Interviewer: A tryptophan sits on a strand of the tRNA threonylcarbamoyladenosine biosynthesis protein TsaE from Pseudomonadota, facing our 64-residue minibinder.

The target: MTVAPHTGQIVESGAPAPAEPAEPVEPIEPARHFTWRSEDDTAAFASRLAAQPQLANAFVTLHGDLGAGKTTLVRHLLRALGVQGRIKSPTYAVVEPHDAPGLAPHPLVWHFDFYRFDDPREWEDAGFRDIFANPGLKLAEWPEKAAALTPPADLAIHIEAIDDTTRTITVHAHTADGRQMLQGL

The starting binder: MSELERIKAKIRKKLDEIDEALQEIIEIAKENSKDGDLKKLFIKSMKPFVDVYFAQDKLARIGQ

The two are predicted to dock like this:
Amino acid sequence: MTVAPHTGQIVESGAPAPAEPAEPVEPIEPARHFTWRSEDDTAAFASRLAAQPQLANAFVTLHGDLGAGKTTLVRHLLRALGVQGRIKSPTYAVVEPHDAPGLAPHPLVWHFDFYRFDDPREWEDAGFRDIFANPGLKLAEWPEKAAALTPPADLAIHIEAIDDTTRTITVHAHTADGRQMLQGL
Amino acid sequence: MSELERIKAKIRKKLDEIDEALQEIIEIAKENSKDGDLKKLFIKSMKPFVDVYFAQDKLARIGQ
Repeated sequence: MTVAPHTGQIVESGAPAPAEPAEPVEPIEPARHFTWRSEDDTAAFASRLAAQPQLANAFVTLHGDLGAGKTTLVRHLLRALGVQGRIKSPTYAVVEPHDAPGLAPHPLVWHFDFYRFDDPREWEDAGFRDIFANPGLKLAEWPEKAAALTPPADLAIHIEAIDDTTRTITVHAHTADGRQMLQGL
Repeated sequence: MSELERIKAKIRKKLDEIDEALQEIIEIAKENSKDGDLKKLFIKSMKPFVDVYFAQDKLARIGQ
């Protein structure tokens, strides 16, 4: 009956593996799963997300490899929120603001791309604290690179490319607002 | 046009000029960010870039 736990897990910054399961684990929040078979499905998902009233002050993180579809989702989401004209992407820049008239009462969107992010200590004075302290939607690609600088997400969207056109999507909600948004997707 | 609207227009024009100049500085610094000092300049320029955007937003709301 007593199978010893194997705690020899790889540890990133030298942190030790957690010890024993002495107490019951809290219930795990369910994720929702989607399949996108075309860019029209990405656009439909973006439209449903844009319709959620909690989005106006949410933090949403986007996870997936290069070419998985994170930026495509962001572009469709910004269009659904009423952003017009050419949408500038944060190429080498870390953040790009957008005015999104459909995102009442806070029509501000901040699109982060942390792909080229390195030492977070160098970025402590870059103004991110002010962005997260103010109302508006925050969208982050490659959020794991900047975990020390950002709050917990309301929604985490994981995109995996199966082939050239098909994506599998897993969405986790981490807050009450995130859960309400997830229910409307 | 009201006097407030004239004042807001003058300020907005200057904020737009600052925003454009900051975007140019950021682009140049990040394209050359293999140089450690230019990388630091790129990172330090993000705060003013964010601040100008908030100033433009606040200005738009005056008188509403």

Designer: That is Trp110. Every structure and binding effect here is a computer prediction, with nothing measured. Residues we number up to 64 are the binder's, and higher ones are the target's. Each mutant builds on the working design, the best so far.

Interviewer: On helix 2, Lys39 forms salt bridges with Asp118 and Glu122, while Phe54 touches Trp110, Asp130, Ile131 and Asn134. True or false: Lys39Arg with Phe54Asp weakens binding.

Designer: True, predicted binding weakens, and no reliable pose emerges. Putting a charge against Trp110 may be costly, but either mutation could be responsible.

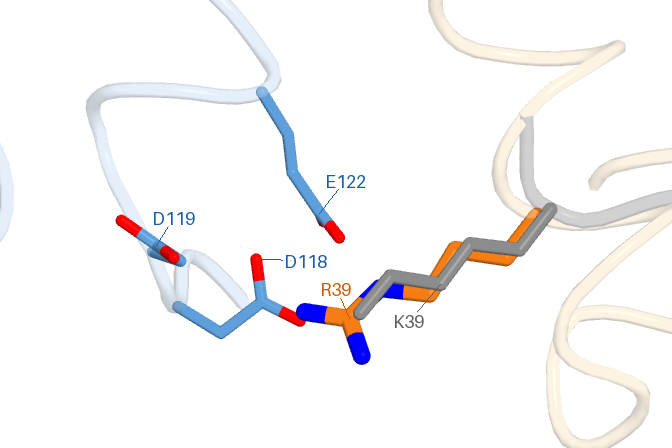
Lys39Arg overlaid on the earlier pose near Asp118 and Glu122, with the old side chain gray, the new orange and target residues blue. Here and below, any dashes link polar atoms that lie close in one sampled model; some don't hold up in repeat predictions, and the text doesn't count them.

Interviewer: Further along helix 2, Lys47 contacts Ala126 and Asp130. Tyr53 touches Pro97, Leu108 and Trp110 and hydrogen-bonds to His98 and Asp99. Is Lys47Arg with Tyr53Ser bad news?

Designer: No, the prediction is neutral, so neither is kept. Arginine preserves the Asp130 salt bridge. Serine still touches Pro97 and Trp110, suggesting the tyrosine's hydrogen bonds are dispensable here.

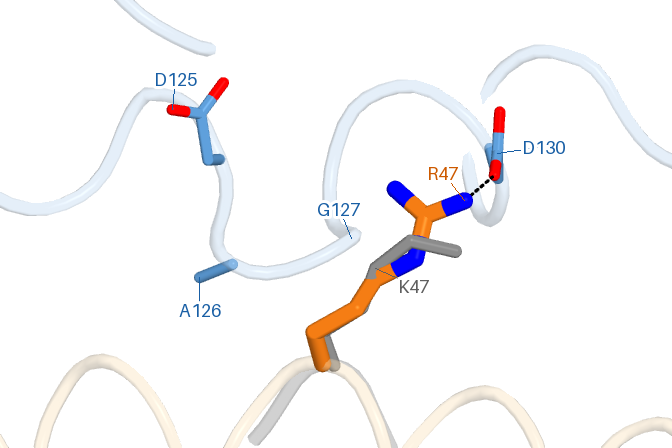
Lys47Arg beside target Ala126, Gly127 and Asp130.

Interviewer: Asp51 sits near the like-charged Asp130, Lys47's partner. Would Lys47Ile with Asp51Tyr hurt?

Designer: Yes, it's predicted to hurt. The binder's placement becomes too uncertain for contacts to explain why.

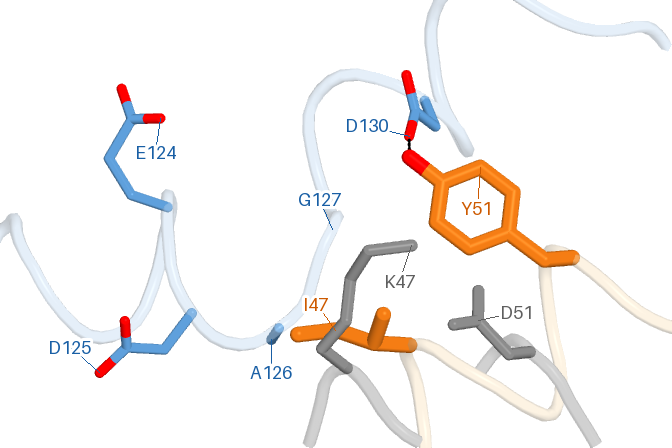
Lys47Ile and Asp51Tyr near target Ala126 and Asp130.

Interviewer: Tyr53 and Phe54 both lean on Trp110. True or false: Tyr53Leu with Phe54Trp weakens binding.

Designer: True, it's expected to weaken, with no dependable pose. The reshaped pair may fit poorly around Trp110.

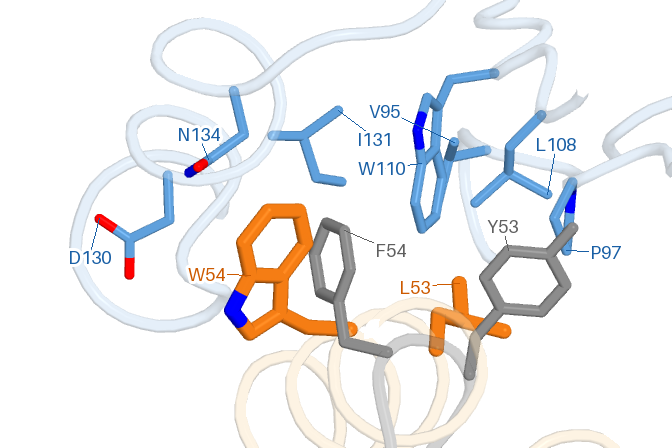
Tyr53Leu and Phe54Trp near target Pro97, Leu108 and Trp110.

Interviewer: Ile43 rests against Glu122 and Trp123, and Lys47 against Ala126. Real talk, is Ile43Leu with Lys47Thr bad news?

Designer: Yes, modelled binding suffers. Without a trustworthy pose the cause is unclear, and the starting design stays.

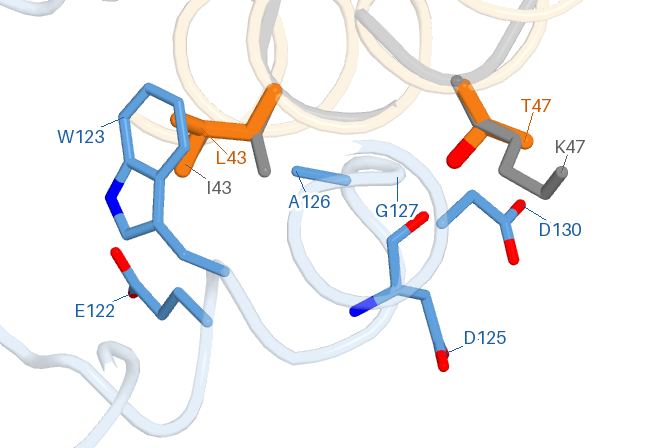
Ile43Leu and Lys47Thr overlaid on the earlier pose near target Trp123 and Ala126.

Interviewer: Lys30, on helix 1, touches Tyr92. Phe42, on helix 2, touches Ala93 and Trp123. Would Lys30Tyr with Phe42Trp hurt?

Designer: No, it should help, and this becomes the working design. Tyr30 meets Tyr92 and Arg116. Trp42 lies against Val94, Arg116 and Phe117 and hydrogen-bonds to Tyr92's backbone, which phenylalanine's ring cannot do. Both rings plausibly suit these loops, so they share the credit.

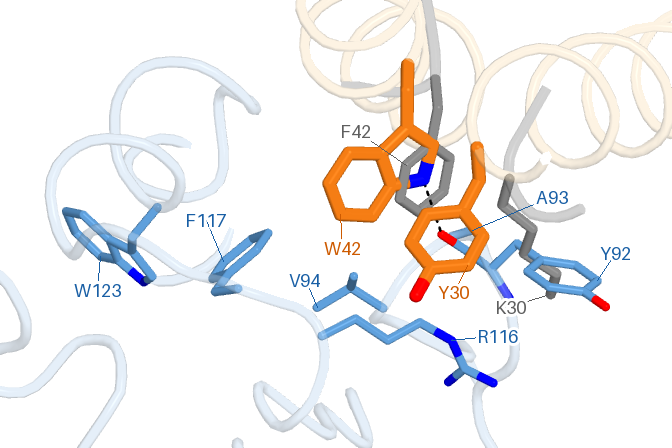
Lys30Tyr and Phe42Trp among target Tyr92, Val94, Arg116 and Phe117.

Interviewer: Phe54 now touches Trp110 and Ile131. True or false: Phe54Met makes a weaker binder.

Designer: False, it's predicted to be stronger, and we keep it. Methionine reaches Leu108 and Trp110, perhaps because a flexible chain follows the strand's surface better than a rigid ring.

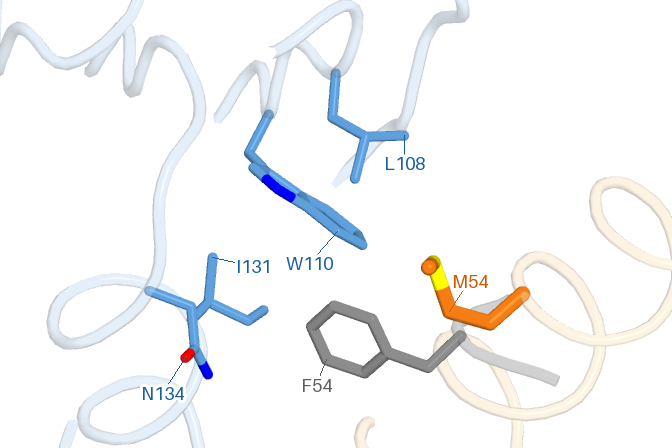
Phe54Met beside target Leu108, Trp110 and Ile131.

Interviewer: Phe49, on helix 2, covers Ala93 and Val95. Is Phe49Leu bad news?

Designer: No, computed binding hardly shifts, and Phe49 stays. Leucine only grazes Ala93, so the ring's packing may matter little, or a regained salt bridge from Lys47 to Asp130 may compensate.

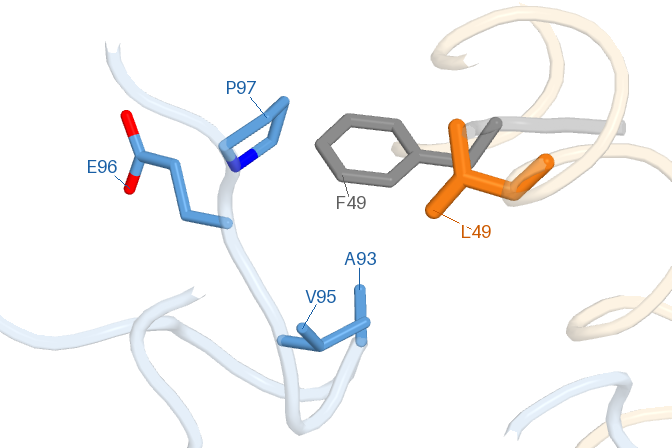
Phe49Leu near target Ala93, Val95 and Pro97.

Interviewer: Tyr30 and Trp42 both contact Tyr92 and Arg116. Would reverting them, with Tyr30Lys and Trp42Phe, hurt?

Designer: Yes, it's predicted to hurt badly. Lys30 touches just Tyr92, and Phe42 just Ala93. Losing the backbone hydrogen bond and the packing on Arg116 and Phe117 likely explains it.

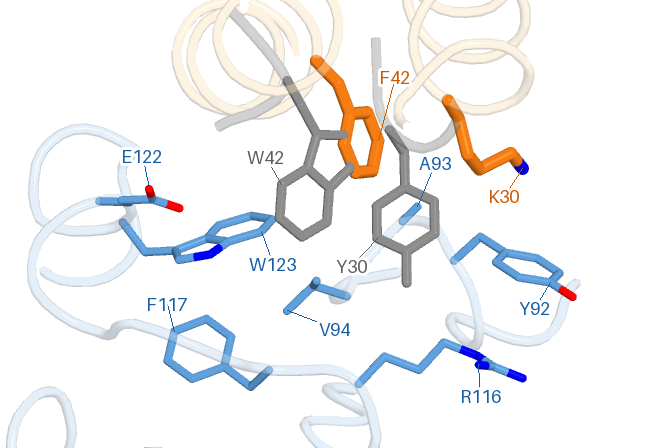
Tyr30Lys and Trp42Phe among target Tyr92, Ala93 and Arg116.

Interviewer: Arg61, near the end of helix 2, pairs with Asp99. True or false: Arg61Tyr weakens binding.

Designer: True, modelled binding weakens. Tyrosine finds a hydrogen bond to Pro105's backbone, apparently a poor trade for the salt bridge.

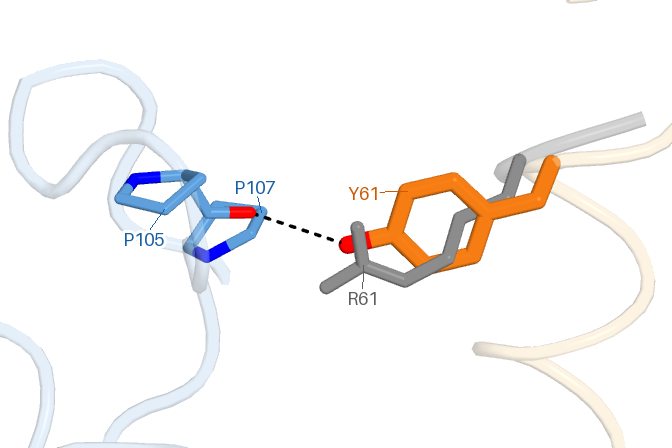
Arg61Tyr near target Pro105 and Pro107, with the old binder overlaid on the new pose.

Interviewer: Val50, midway along helix 2, nestles against Trp110 and Ile131. Is Val50Phe bad news?

Designer: Yes, predicted binding suffers greatly. Phenylalanine has the same partners, so the contacts don't explain it. The space may be too tight for a ring.

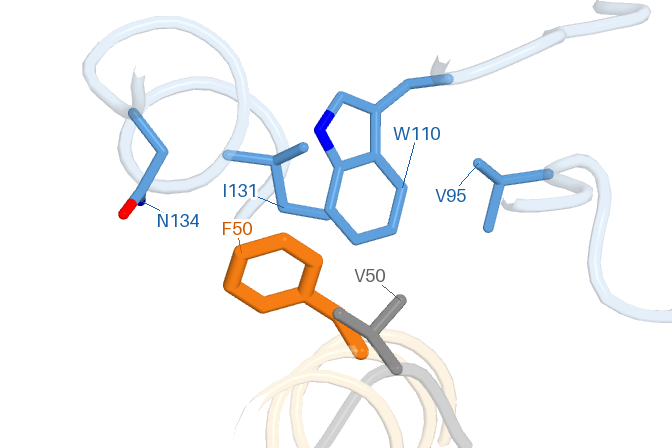
Val50Phe beside target Trp110 and Ile131.

Interviewer: Lys47 now only brushes Ala126, and Asp57, on the same helix, lies near the like-charged Asp99. Would Lys47Gly with Asp57Phe hurt?

Designer: No, it's expected to help, and both join the working design. Phe57 lies across Asp99, Pro107 and Leu108, while Gly47 makes little contact and Lys44 gains a hydrogen bond to Asp125. Swapping repulsion for packing is a plausible reason, though neither mutation appears alone.

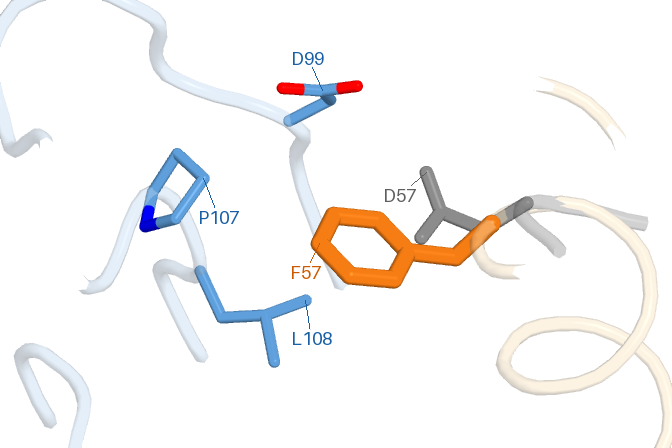
Asp57Phe beside target Asp99, Pro107 and Leu108.

Interviewer: Gln23, on helix 1, skims Lys88. Ile43 now touches Phe117, Glu122, Asp125 and Ala126. True or false: Gln23Glu with Ile43Lys weakens binding.

Designer: True, it's predicted to be far weaker, despite new salt bridges from Glu23 to Lys88 and from Lys43 to Glu122. Positions 42 and 43 both lose Phe117, and Glu23 sits near Glu96. Lost packing and repulsion may outweigh the gains.

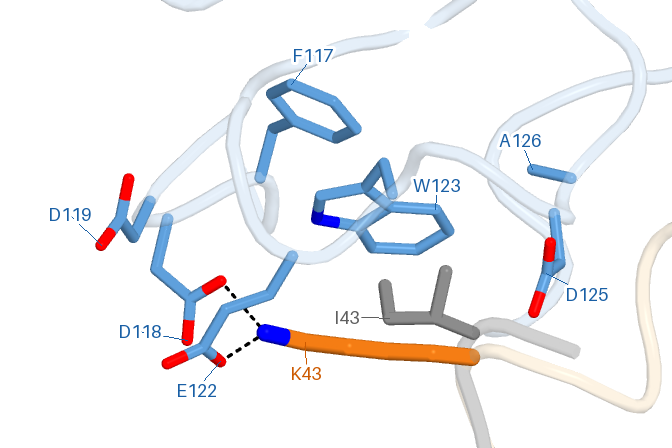
Ile43Lys near target Phe117, Glu122 and Trp123.

Interviewer: With Ile43 back against Phe117, is Ile43Arg alone bad news?

Designer: Yes, computed binding falls sharply. Arginine pairs with Asp118 and Glu122, but it and Trp42 touch Trp123 instead of Phe117. This spot seems to need nonpolar packing despite the acids around it.

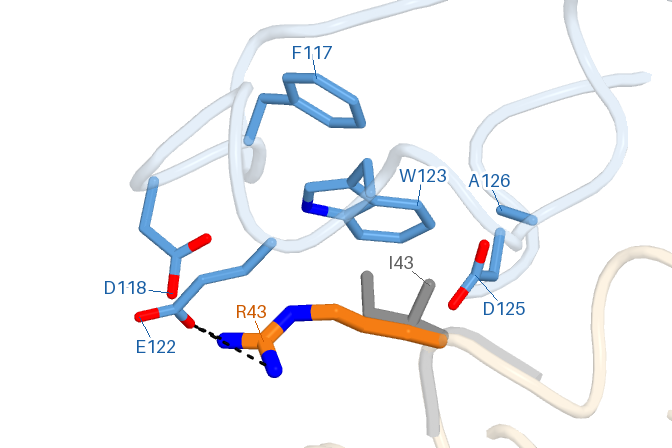
Ile43Arg near target Phe117, Asp118, Glu122 and Trp123.

Interviewer: Lys44 hydrogen-bonds to Asp125's backbone, and nearby Met46 sits among Ala93, Val94, Phe117, Ala126 and Phe128. Would Lys44His with Met46Tyr hurt?

Designer: Yes, the predicted loss is large. His44 scarcely reaches Asp125, and Tyr46 touches only Trp123. Tyrosine may not fit methionine's pocket, though the lost hydrogen bond could also count.

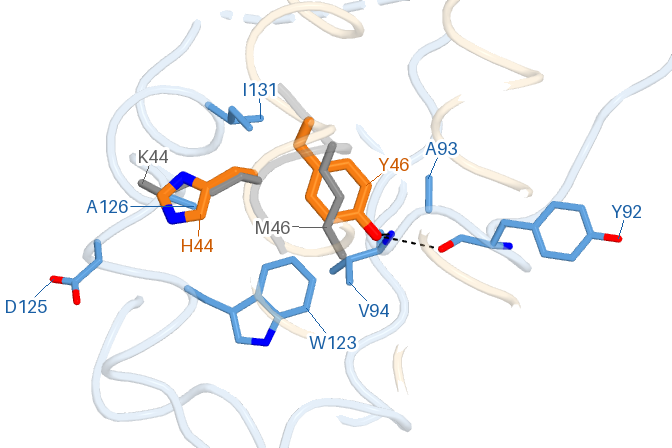
Lys44His and Met46Tyr near target Val94, Trp123 and Asp125.

Interviewer: Lys39 still pairs with Asp118 and Glu122, and Val50 touches Trp110 and Ile131. True or false: Lys39Asp with Val50Thr weakens binding.

Designer: True, modelled binding is far weaker, with no credible pose. Aspartate would face two acids, and threonine would bring a hydroxyl into a greasy spot. Either could be at fault.

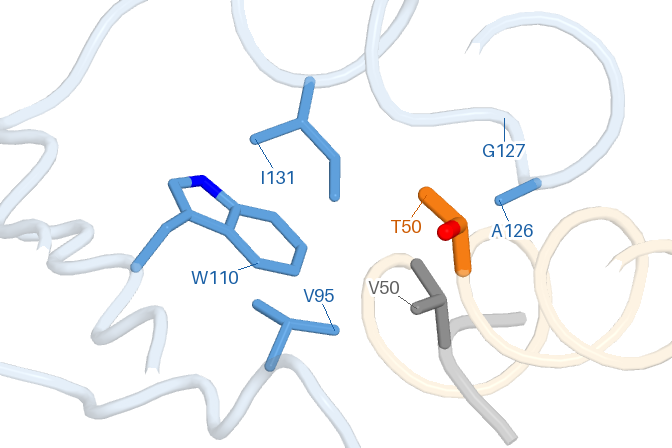
Val50Thr near target Val95, Trp110 and Ile131.

Interviewer: Which design comes out best?

Designer: The one carrying Lys30Tyr, Phe42Trp, Lys47Gly, Phe54Met and Asp57Phe. It's predicted to bind far better than the start, with a confidently modelled interface.

Its sequence: MSELERIKAKIRKKLDEIDEALQEIIEIAYENSKDGDLKKLWIKSMGPFVDVYMAQFKLARIGQ

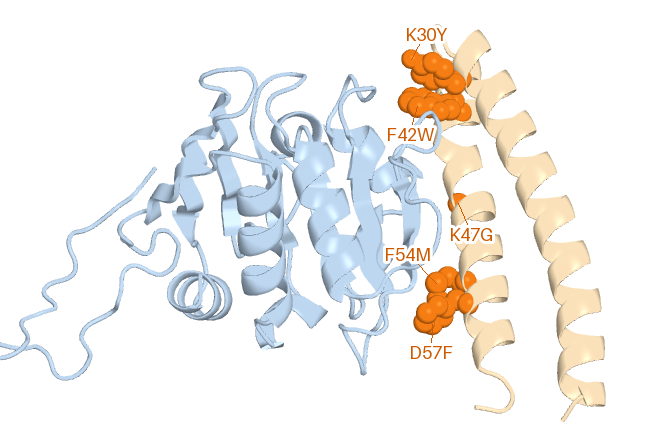
The final complex, with the target pale blue, the binder pale orange and side chains that differ from the start as orange spheres.

Interviewer: So what does this target want from a binder?

Designer: The predictions favor Tyr30 and Trp42 together against the loops bearing Tyr92 and Phe117, with nonpolar Ile43 and Met46 alongside. Around Trp110 and Leu108, they favor a small hydrophobic residue at 50, a flexible one at 54 and probably an aromatic at 57. Positive charges at 39 and 61 suit the acids at either end, while position 49 tolerates leucine.

They disfavor bulk at 50 and trading the packing at 43 for salt bridges. Paired mutations also suggest, less firmly, avoiding a ring at 46 and acids at 39 or 54.